Interviewer: The target is a deaminase, with this sequence: MAARSKPVFTNEAPRPIGPYSQAIVCGEFVFCSGQLGLDPFTGELAGKSAAEQAERALLNLRAVLNTAGSELSHVVKVTLYLKNMKDFDEVNHAYAKHFIDGKPARSTVGVSDLPKNALVEIDAIAEVR

The starting design is a minibinder of 71 residues: MDEKIKRVARKKVKERFGDEYEVLEIDIFPAIRMVFVELDKDGDGEPDAVVEYELRIKNGKVRLREVNVIR

Predicted structure:
């Protein structure tokens, strides 16, 4: 059986800088590329702290999800990628504001490096409703 | 500047919601031009809503524009 999928694009999130889509809608789910805390207009990191970058990354994810016919409240899985695990608490605090009612499944992992020398990257899988 | 932003945020929340909520926390992110206000309605110390404001500062004047409410 052949799967059908459709790419998602919005100018309200950073433009892809490589061979990937901001997200792919496949069936009843949308699979988002990881977002860095990049300003969608300048393409540069929007702040020096992990909390600032996490907030920007979540806003970028929200823009992609909204374009796909979804929203942050429809997210079922999140992966947090942290350059430094010491940033966990401040990233978690920023993150929590966006998931008041429903809390998605989540993995948090430390990584040796991220693109653009970023401190955090966040990806998501959500339902399209 | 932070205290001025917080004062404006508290005023905006009171104008929008009256005394329905207590403000738990005001988080200011100038680099992304956002202010988040965590609101508690039932007194359990957990936010029941978060208001998002776009932050503009010009000539020392603080302006906050509501862009979202997360419930």
């Amino acid at each position: 059986m052949a799967a059908r999928s459709k790419p998602v694009f919005t100018n309200e999130a950073p433009r892809p800088i490589g061979p990937y889509s901001q997200a792919i809608v496949c069936g009843e789910f949308v699979f988002c590329s990881g977002q860095l805390g990049l300003d969608p207009f300048t393409g540069e990191l929007a702040g020096k702290s992990a909390a600032e970058q996490a907030e920007r990354a979540l806003l970028n994810l929200r823009a992609v999800l909204n374009t796909a016919g979804s929203e942050l409240s429809h997210v079922v899985k999140v992966t947090l990628y942290l350059k430094n695990m010491k940033d966990f608490d401040e990233v978690n605090h920023a993150y929590a504001k966006h998931f008041i009612d429903g809390k998605p499944a989540r993995s948090t992992v430390g990584v040796s490096d991220l693109p653009k020398n970023a401190l955090v990257e966040i990806d998501a899988i959500a339902e399209v409703r | 500047m932070d205290e001025k932003i917080k004062r404006v945020a508290r005023k905006k929340v009171k104008e929008r919601f009256g005394d329905e909520y207590e403000v738990l926390e005001i988080d200011i992110f100038p680099a992304i031009r956002m202010v988040f206000v965590e609101l508690d309605k039932d007194g359990d110390g957990e936010p029941d809503a978060v208001v998002e404001y776009e932050l503009r500062i010009k000539n020392g004047k603080v302006r906050l524009r509501e862009v979202n409410v997360i419930r």

How does it sit on the target?

Designer: It lays its sheet against the target's helices and nearby loops. Binder F29 and I32 rest around target E55, while binder F36, P47, V50 and I70 cover the stretch from target K97 to I100. Binder E25 and D27 hydrogen-bond to target H93, and salt bridges join binder D27 to target K97 and binder E52 to target R62. These structures and all binding effects are computed, not measured, and may be mistaken.

Interviewer: What happens with F to R at position 29?

Designer: That mutation is predicted to be harmful. In the binder's first strand, the phenylalanine lies against target A51, E52 and E55, whereas the arginine design has no reliable pose. Despite the acidic neighbours, a flat ring seems to suit this spot better than a flexible positive chain.

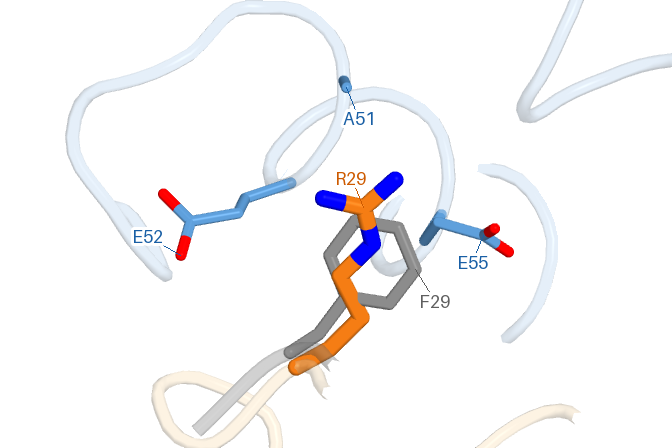
F to R at position 29 beside target A51, E52 and E55, with the old side chain gray, the new one orange and target residues blue. Dashes in these pictures mark polar contacts in a single prediction; the text follows the consensus of the predictions, so the two can differ.

Interviewer: And F to Y at position 29?

Designer: This design is predicted to bind better, and becomes the parent sequence. Tyrosine keeps the ring's contacts and adds a hydrogen bond to target K97, presumably through its hydroxyl. Nearby, binder E38 gains a hydrogen bond to target H93 and leans on K97, while binder D27 stops packing against that lysine.

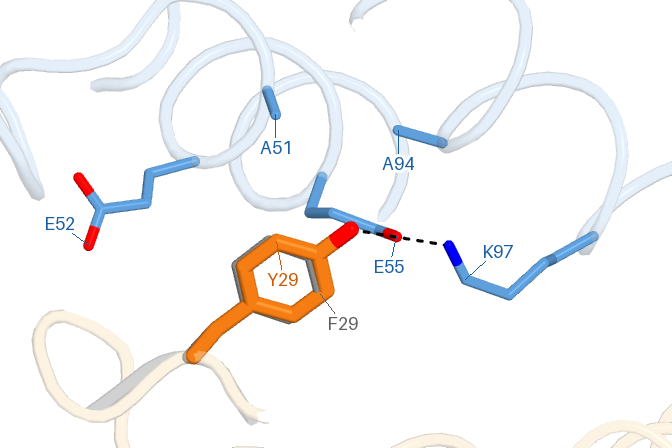
F to Y at position 29, with target A51, E52, E55, A94 and K97.

Interviewer: How about N to H at position 68?

Designer: It is predicted to be harmless, with no real gain, so the parent sequence stays. The asparagine in the fourth strand only grazes target R62. Histidine settles against that arginine, but the closer fit alone apparently counts for little.

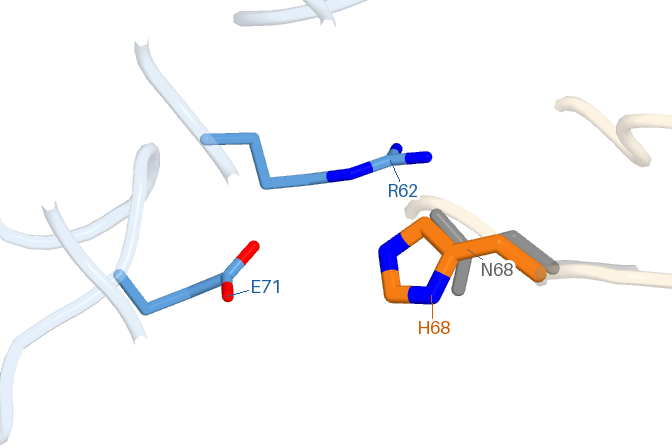
N to H at position 68, with target R62 and E71.

Interviewer: What does E to F at position 38 do?

Designer: The design is predicted to bind worse. Phenylalanine in the second strand still touches target K97, but cannot make the glutamate's hydrogen bond to target H93. Binder Y29 also loses its bond to K97, and binder P47 its packing on target I100. The position probably needs a polar group more than bulk.

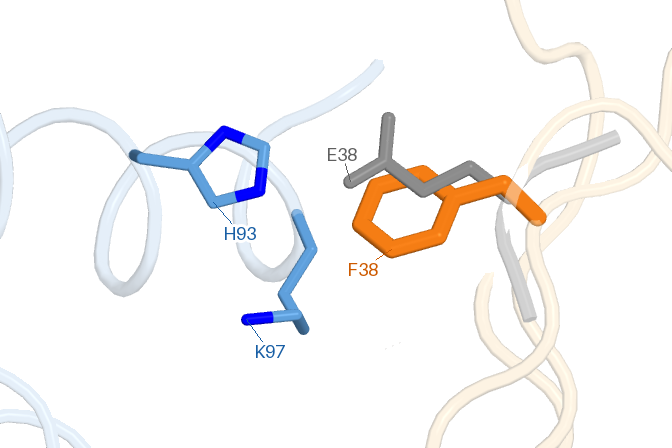
E to F at position 38, with target H93 and K97.

Interviewer: What about A to G at position 31?

Designer: This mutation is predicted to be helpful, and it joins Y29 in the parent sequence. The loop alanine only brushes target A46, G47 and E52, while glycine forms a backbone hydrogen bond to that E52. Losing the methyl group may let the loop bend or approach more closely. Binder M34 now meets target L59, binder N68 meets target R62, and binder R33 gains a salt bridge to target D39, though binder P47 eases off target I100.

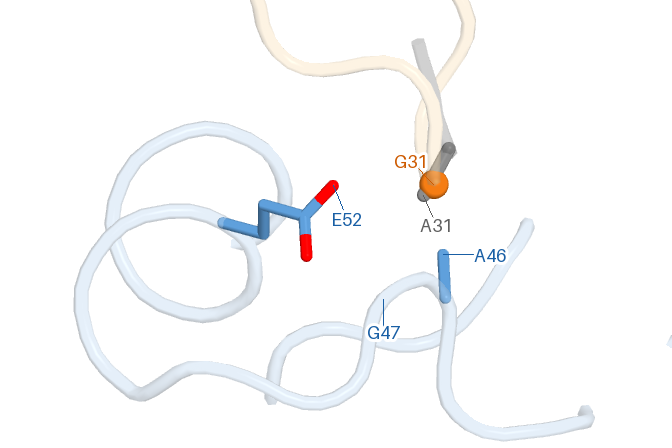
A to G at position 31, with target A46, G47 and E52.

Interviewer: How does Y to P at position 29 fare?

Designer: It is predicted to bind far worse. In the parent sequence, the tyrosine rests on target A51, E52 and E55 and hydrogen-bonds to both E55 and K97. With proline, no dependable pose emerges. Proline lacks the aromatic ring and the hydroxyl, and having no backbone amide hydrogen, it may also disrupt the strand.

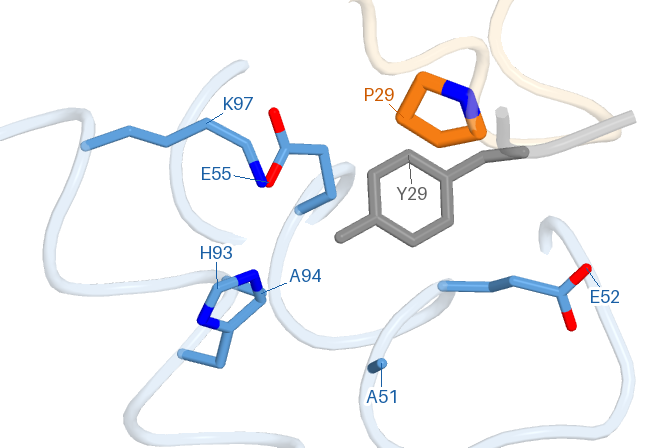
Y to P at position 29, with target A51, E52, E55, H93, A94 and K97.

Interviewer: And D to T at position 48?

Designer: Predicted binding is essentially unchanged, and the mutation is not kept. Either residue in this third-strand position only skims target I100, so the charge seems to matter little. Binder N68 slips off target R62 at no evident cost.

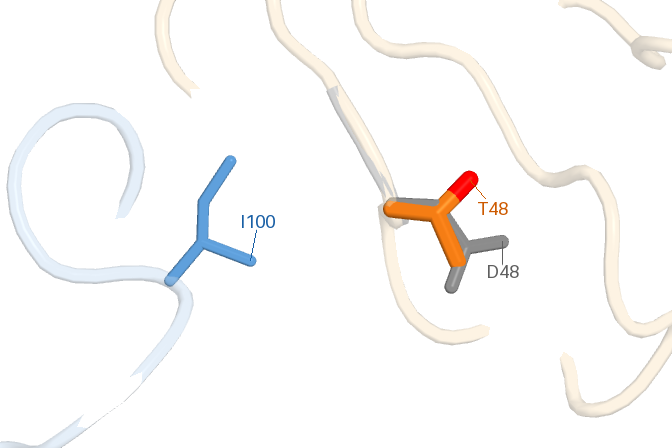
D to T at position 48, with target I100.

Interviewer: What comes of D to E at position 27?

Designer: The prediction is that it is harmful. The first-strand aspartate hydrogen-bonds to target H93 and pairs with target K97. Glutamate keeps the salt bridge, but loses the H93 bond and brings its negative charge near target E55. Binder Y29 loses its hydrogen bonds too, and binder F36 comes off target H98. The extra length probably puts the charge in an awkward place.

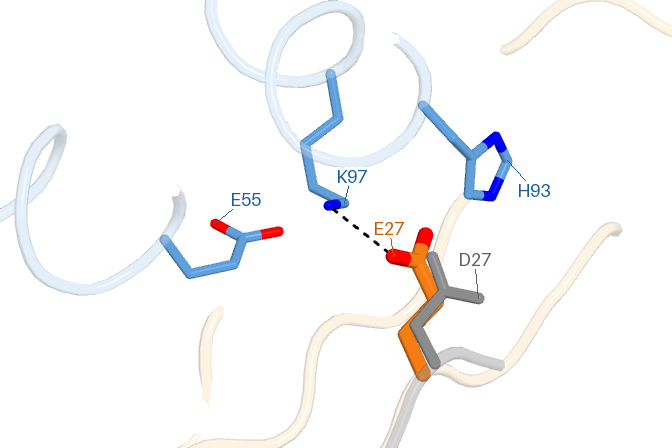
D to E at position 27, with target E55, H93 and K97.

Interviewer: What about E to D at position 52 of the binder?

Designer: Binding is predicted to be worse. Both acids reach from the third strand to form a salt bridge with target R62. However, the hydrogen bonds from binder Y29 to target K97 and from binder E38 to target H93 disappear. Perhaps the shorter side chain holds its bridge only by shifting the binder, though the local contacts don't settle that.

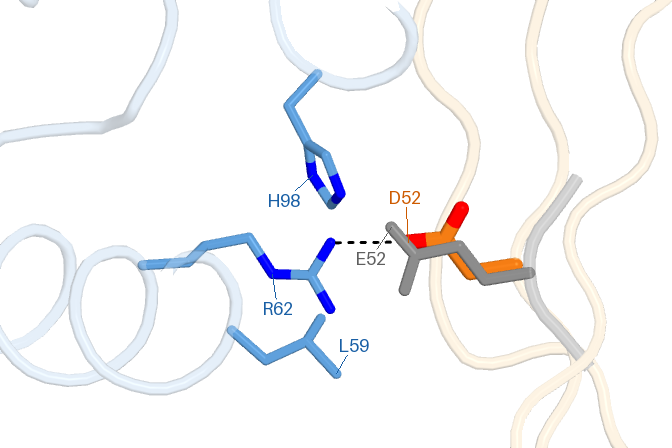
E to D at binder position 52, with target L59, R62 and H98.

Interviewer: Suppose M to F at position 34 comes with E to F at position 38?

Designer: Together they are predicted to be very harmful. In the parent sequence, these second-strand residues touch different patches, M34 at target L59 and E38 at target H93 and K97. The double mutant has no trustworthy pose. Phenylalanine at 38 is already unfavorable alone in an earlier parent sequence. A rigid ring at 34 might add crowding, but its share is unknown.

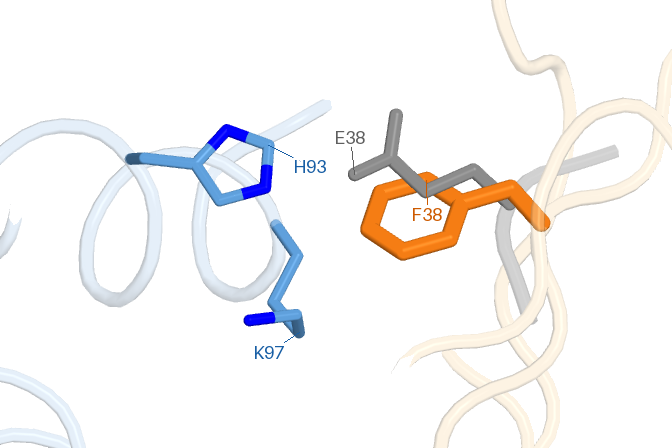
E to F at position 38, with target H93 and K97.

Interviewer: And E to Y at binder position 52?

Designer: This design is predicted to bind worse. Tyrosine gives up the salt bridge to target R62, instead lying against target L59 and H98 and hydrogen-bonding to H98. Binder D27 and E38 lose their bonds to target H93, and binder Y29 its bond to target K97. Binder D27 also nears the like charge of target E55. Extra packing from binder D27 and P47 doesn't appear to compensate. As with aspartate, replacing this glutamate seems to unsettle the polar contacts across the sheet.

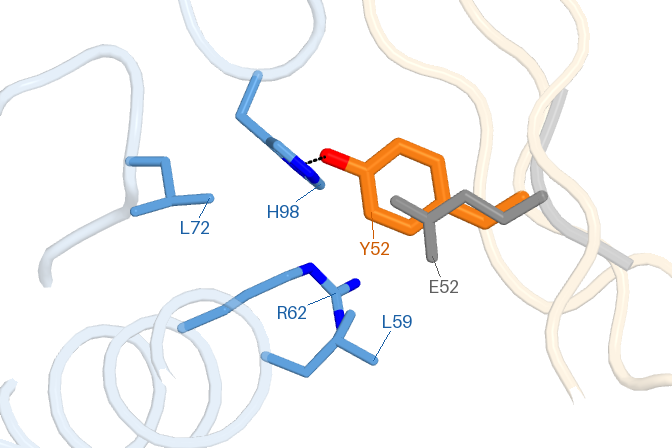
E to Y at binder position 52, with target L59, R62, L72 and H98.

Interviewer: What is the effect of P to M at position 47?

Designer: It is predicted to be helpful, so the parent sequence now carries Y29, G31 and M47. The loop proline hardly reaches target I100, whereas methionine stretches across target A96, K97 and I100. A long, flexible nonpolar chain can mould itself to such a surface, including the lysine's hydrocarbon stem. That apparently outweighs binder F36 leaving target H98 and binder V50 leaving I100.

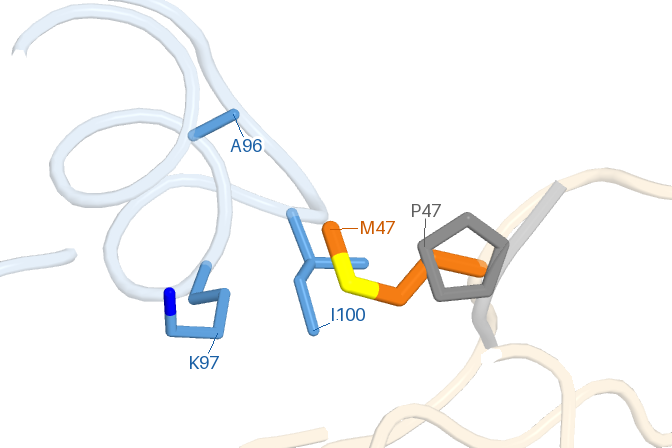
P to M at position 47, with target A96, K97 and I100.

Interviewer: How about R to E at binder position 56?

Designer: That one is predicted to be harmless but no help, and the arginine stays. Neither side chain at this third-strand position keeps a lasting contact with the target, which likely explains why reversing the charge matters so little.

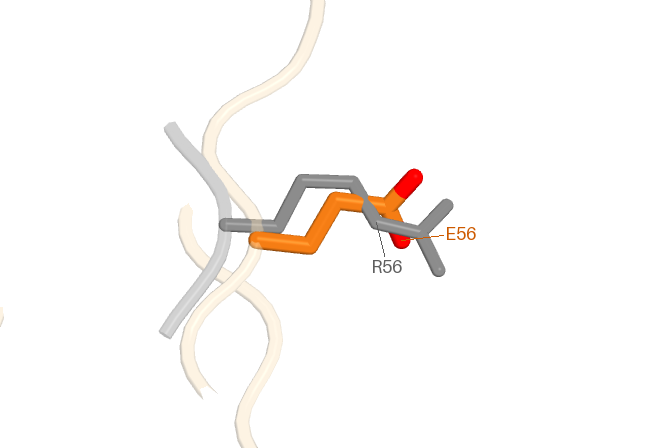
R to E at binder position 56, with no target residue near enough to draw.

Interviewer: What does Y to F at position 29 do in this parent sequence?

Designer: It is predicted to be harmful. Phenylalanine preserves the packing against target A51, E52 and E55, but the hydrogen bonds to E55 and K97 vanish. Since the residues differ only by a hydroxyl, this supports the idea that the hydroxyl provides tyrosine's advantage.

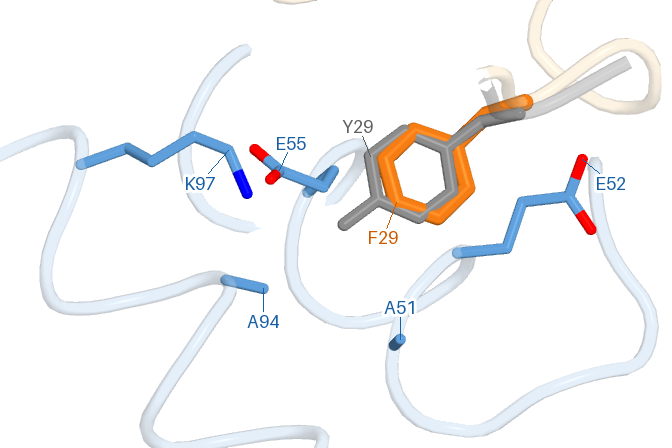
Y to F at position 29, with target A51, E52, E55, A94 and K97.

Interviewer: What about N to H at position 68 together with I to N at position 70?

Designer: The pair is predicted to bind better, and both fourth-strand mutations enter the parent sequence. Where N68 only grazes target R62, histidine packs against it and forms a hydrogen bond. At 70, isoleucine touches target H98 and I100; asparagine keeps the I100 contact and bonds to the backbone of target K97. Binder F36 regains H98, and binder V50 regains I100. Histidine alone is neutral in an earlier parent sequence and asparagine never appears alone, so the gain could come from position 70 or from the combination.

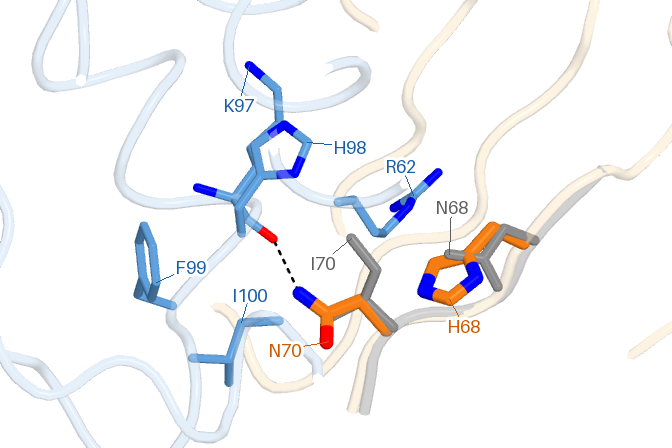
N to H at position 68 and I to N at position 70, with target R62, K97, H98, F99 and I100.

Interviewer: And F to L at position 36?

Designer: The design is predicted to bind much worse. From the second strand, phenylalanine spans target E55, K97 and H98, while leucine reaches only K97. Binder M34 picks up a contact with E55, but binder H68 loses its hydrogen bond to target R62. The broad ring probably fills a central space that leucine cannot.

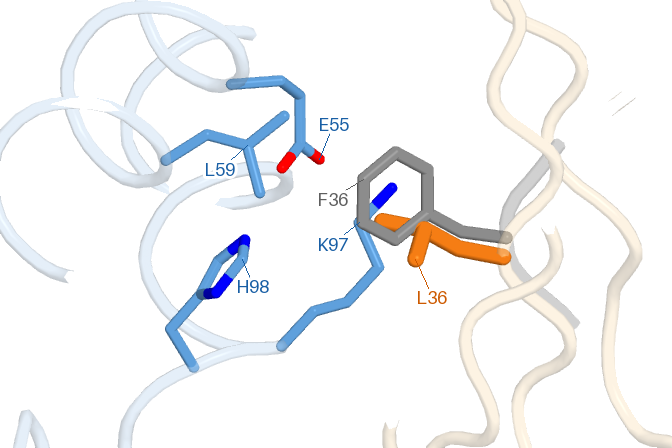
F to L at position 36, with target E55, L59, K97 and H98.

Interviewer: Which design is best overall?

Designer: The one carrying Y29, G31, M47, H68 and N70. It is predicted to bind far better than the start, with a confidently modelled interface. Its sequence is: MDEKIKRVARKKVKERFGDEYEVLEIDIYPGIRMVFVELDKDGDGEMDAVVEYELRIKNGKVRLREVHVNR

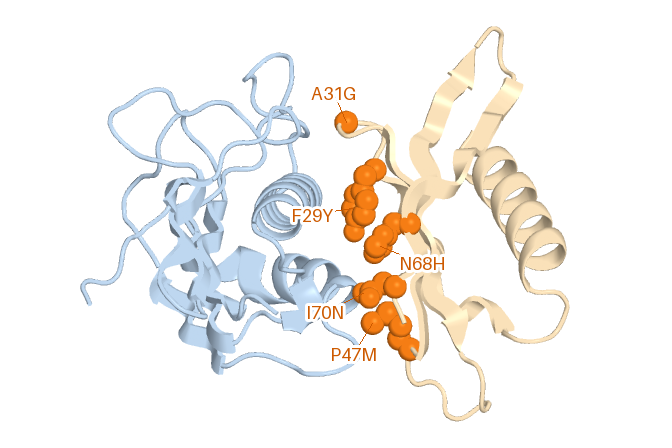
The final complex, with the target pale blue, the binder pale orange and the side chains that differ from the start as orange spheres.

Interviewer: So what does this target want from a binder?

Designer: The predictions favor aromatic rings at the centre: binder F36 across target E55, K97 and H98, and binder Y29 with its hydroxyl bonding to E55 and K97. Around them, they favor acids of particular lengths, with binder D27 at target K97, binder E38 at target H93 and binder E52 at target R62.

Glycine suits binder position 31, where the backbone meets target E52, and methionine suits position 47, over target A96, K97 and I100. Binder I32, M34 and V50 supply further nonpolar packing. Binder H68 and N70 are favored as a pair, bonding to target R62 and the K97 backbone. Binder positions 48 and 56 look tolerant.

The predictions argue against arginine, proline or loss of the hydroxyl at binder position 29, leucine at 36, and rings in place of the glutamates at 38 and 52. Even swapping one acid for the other at 27 or 52 is expected to weaken binding.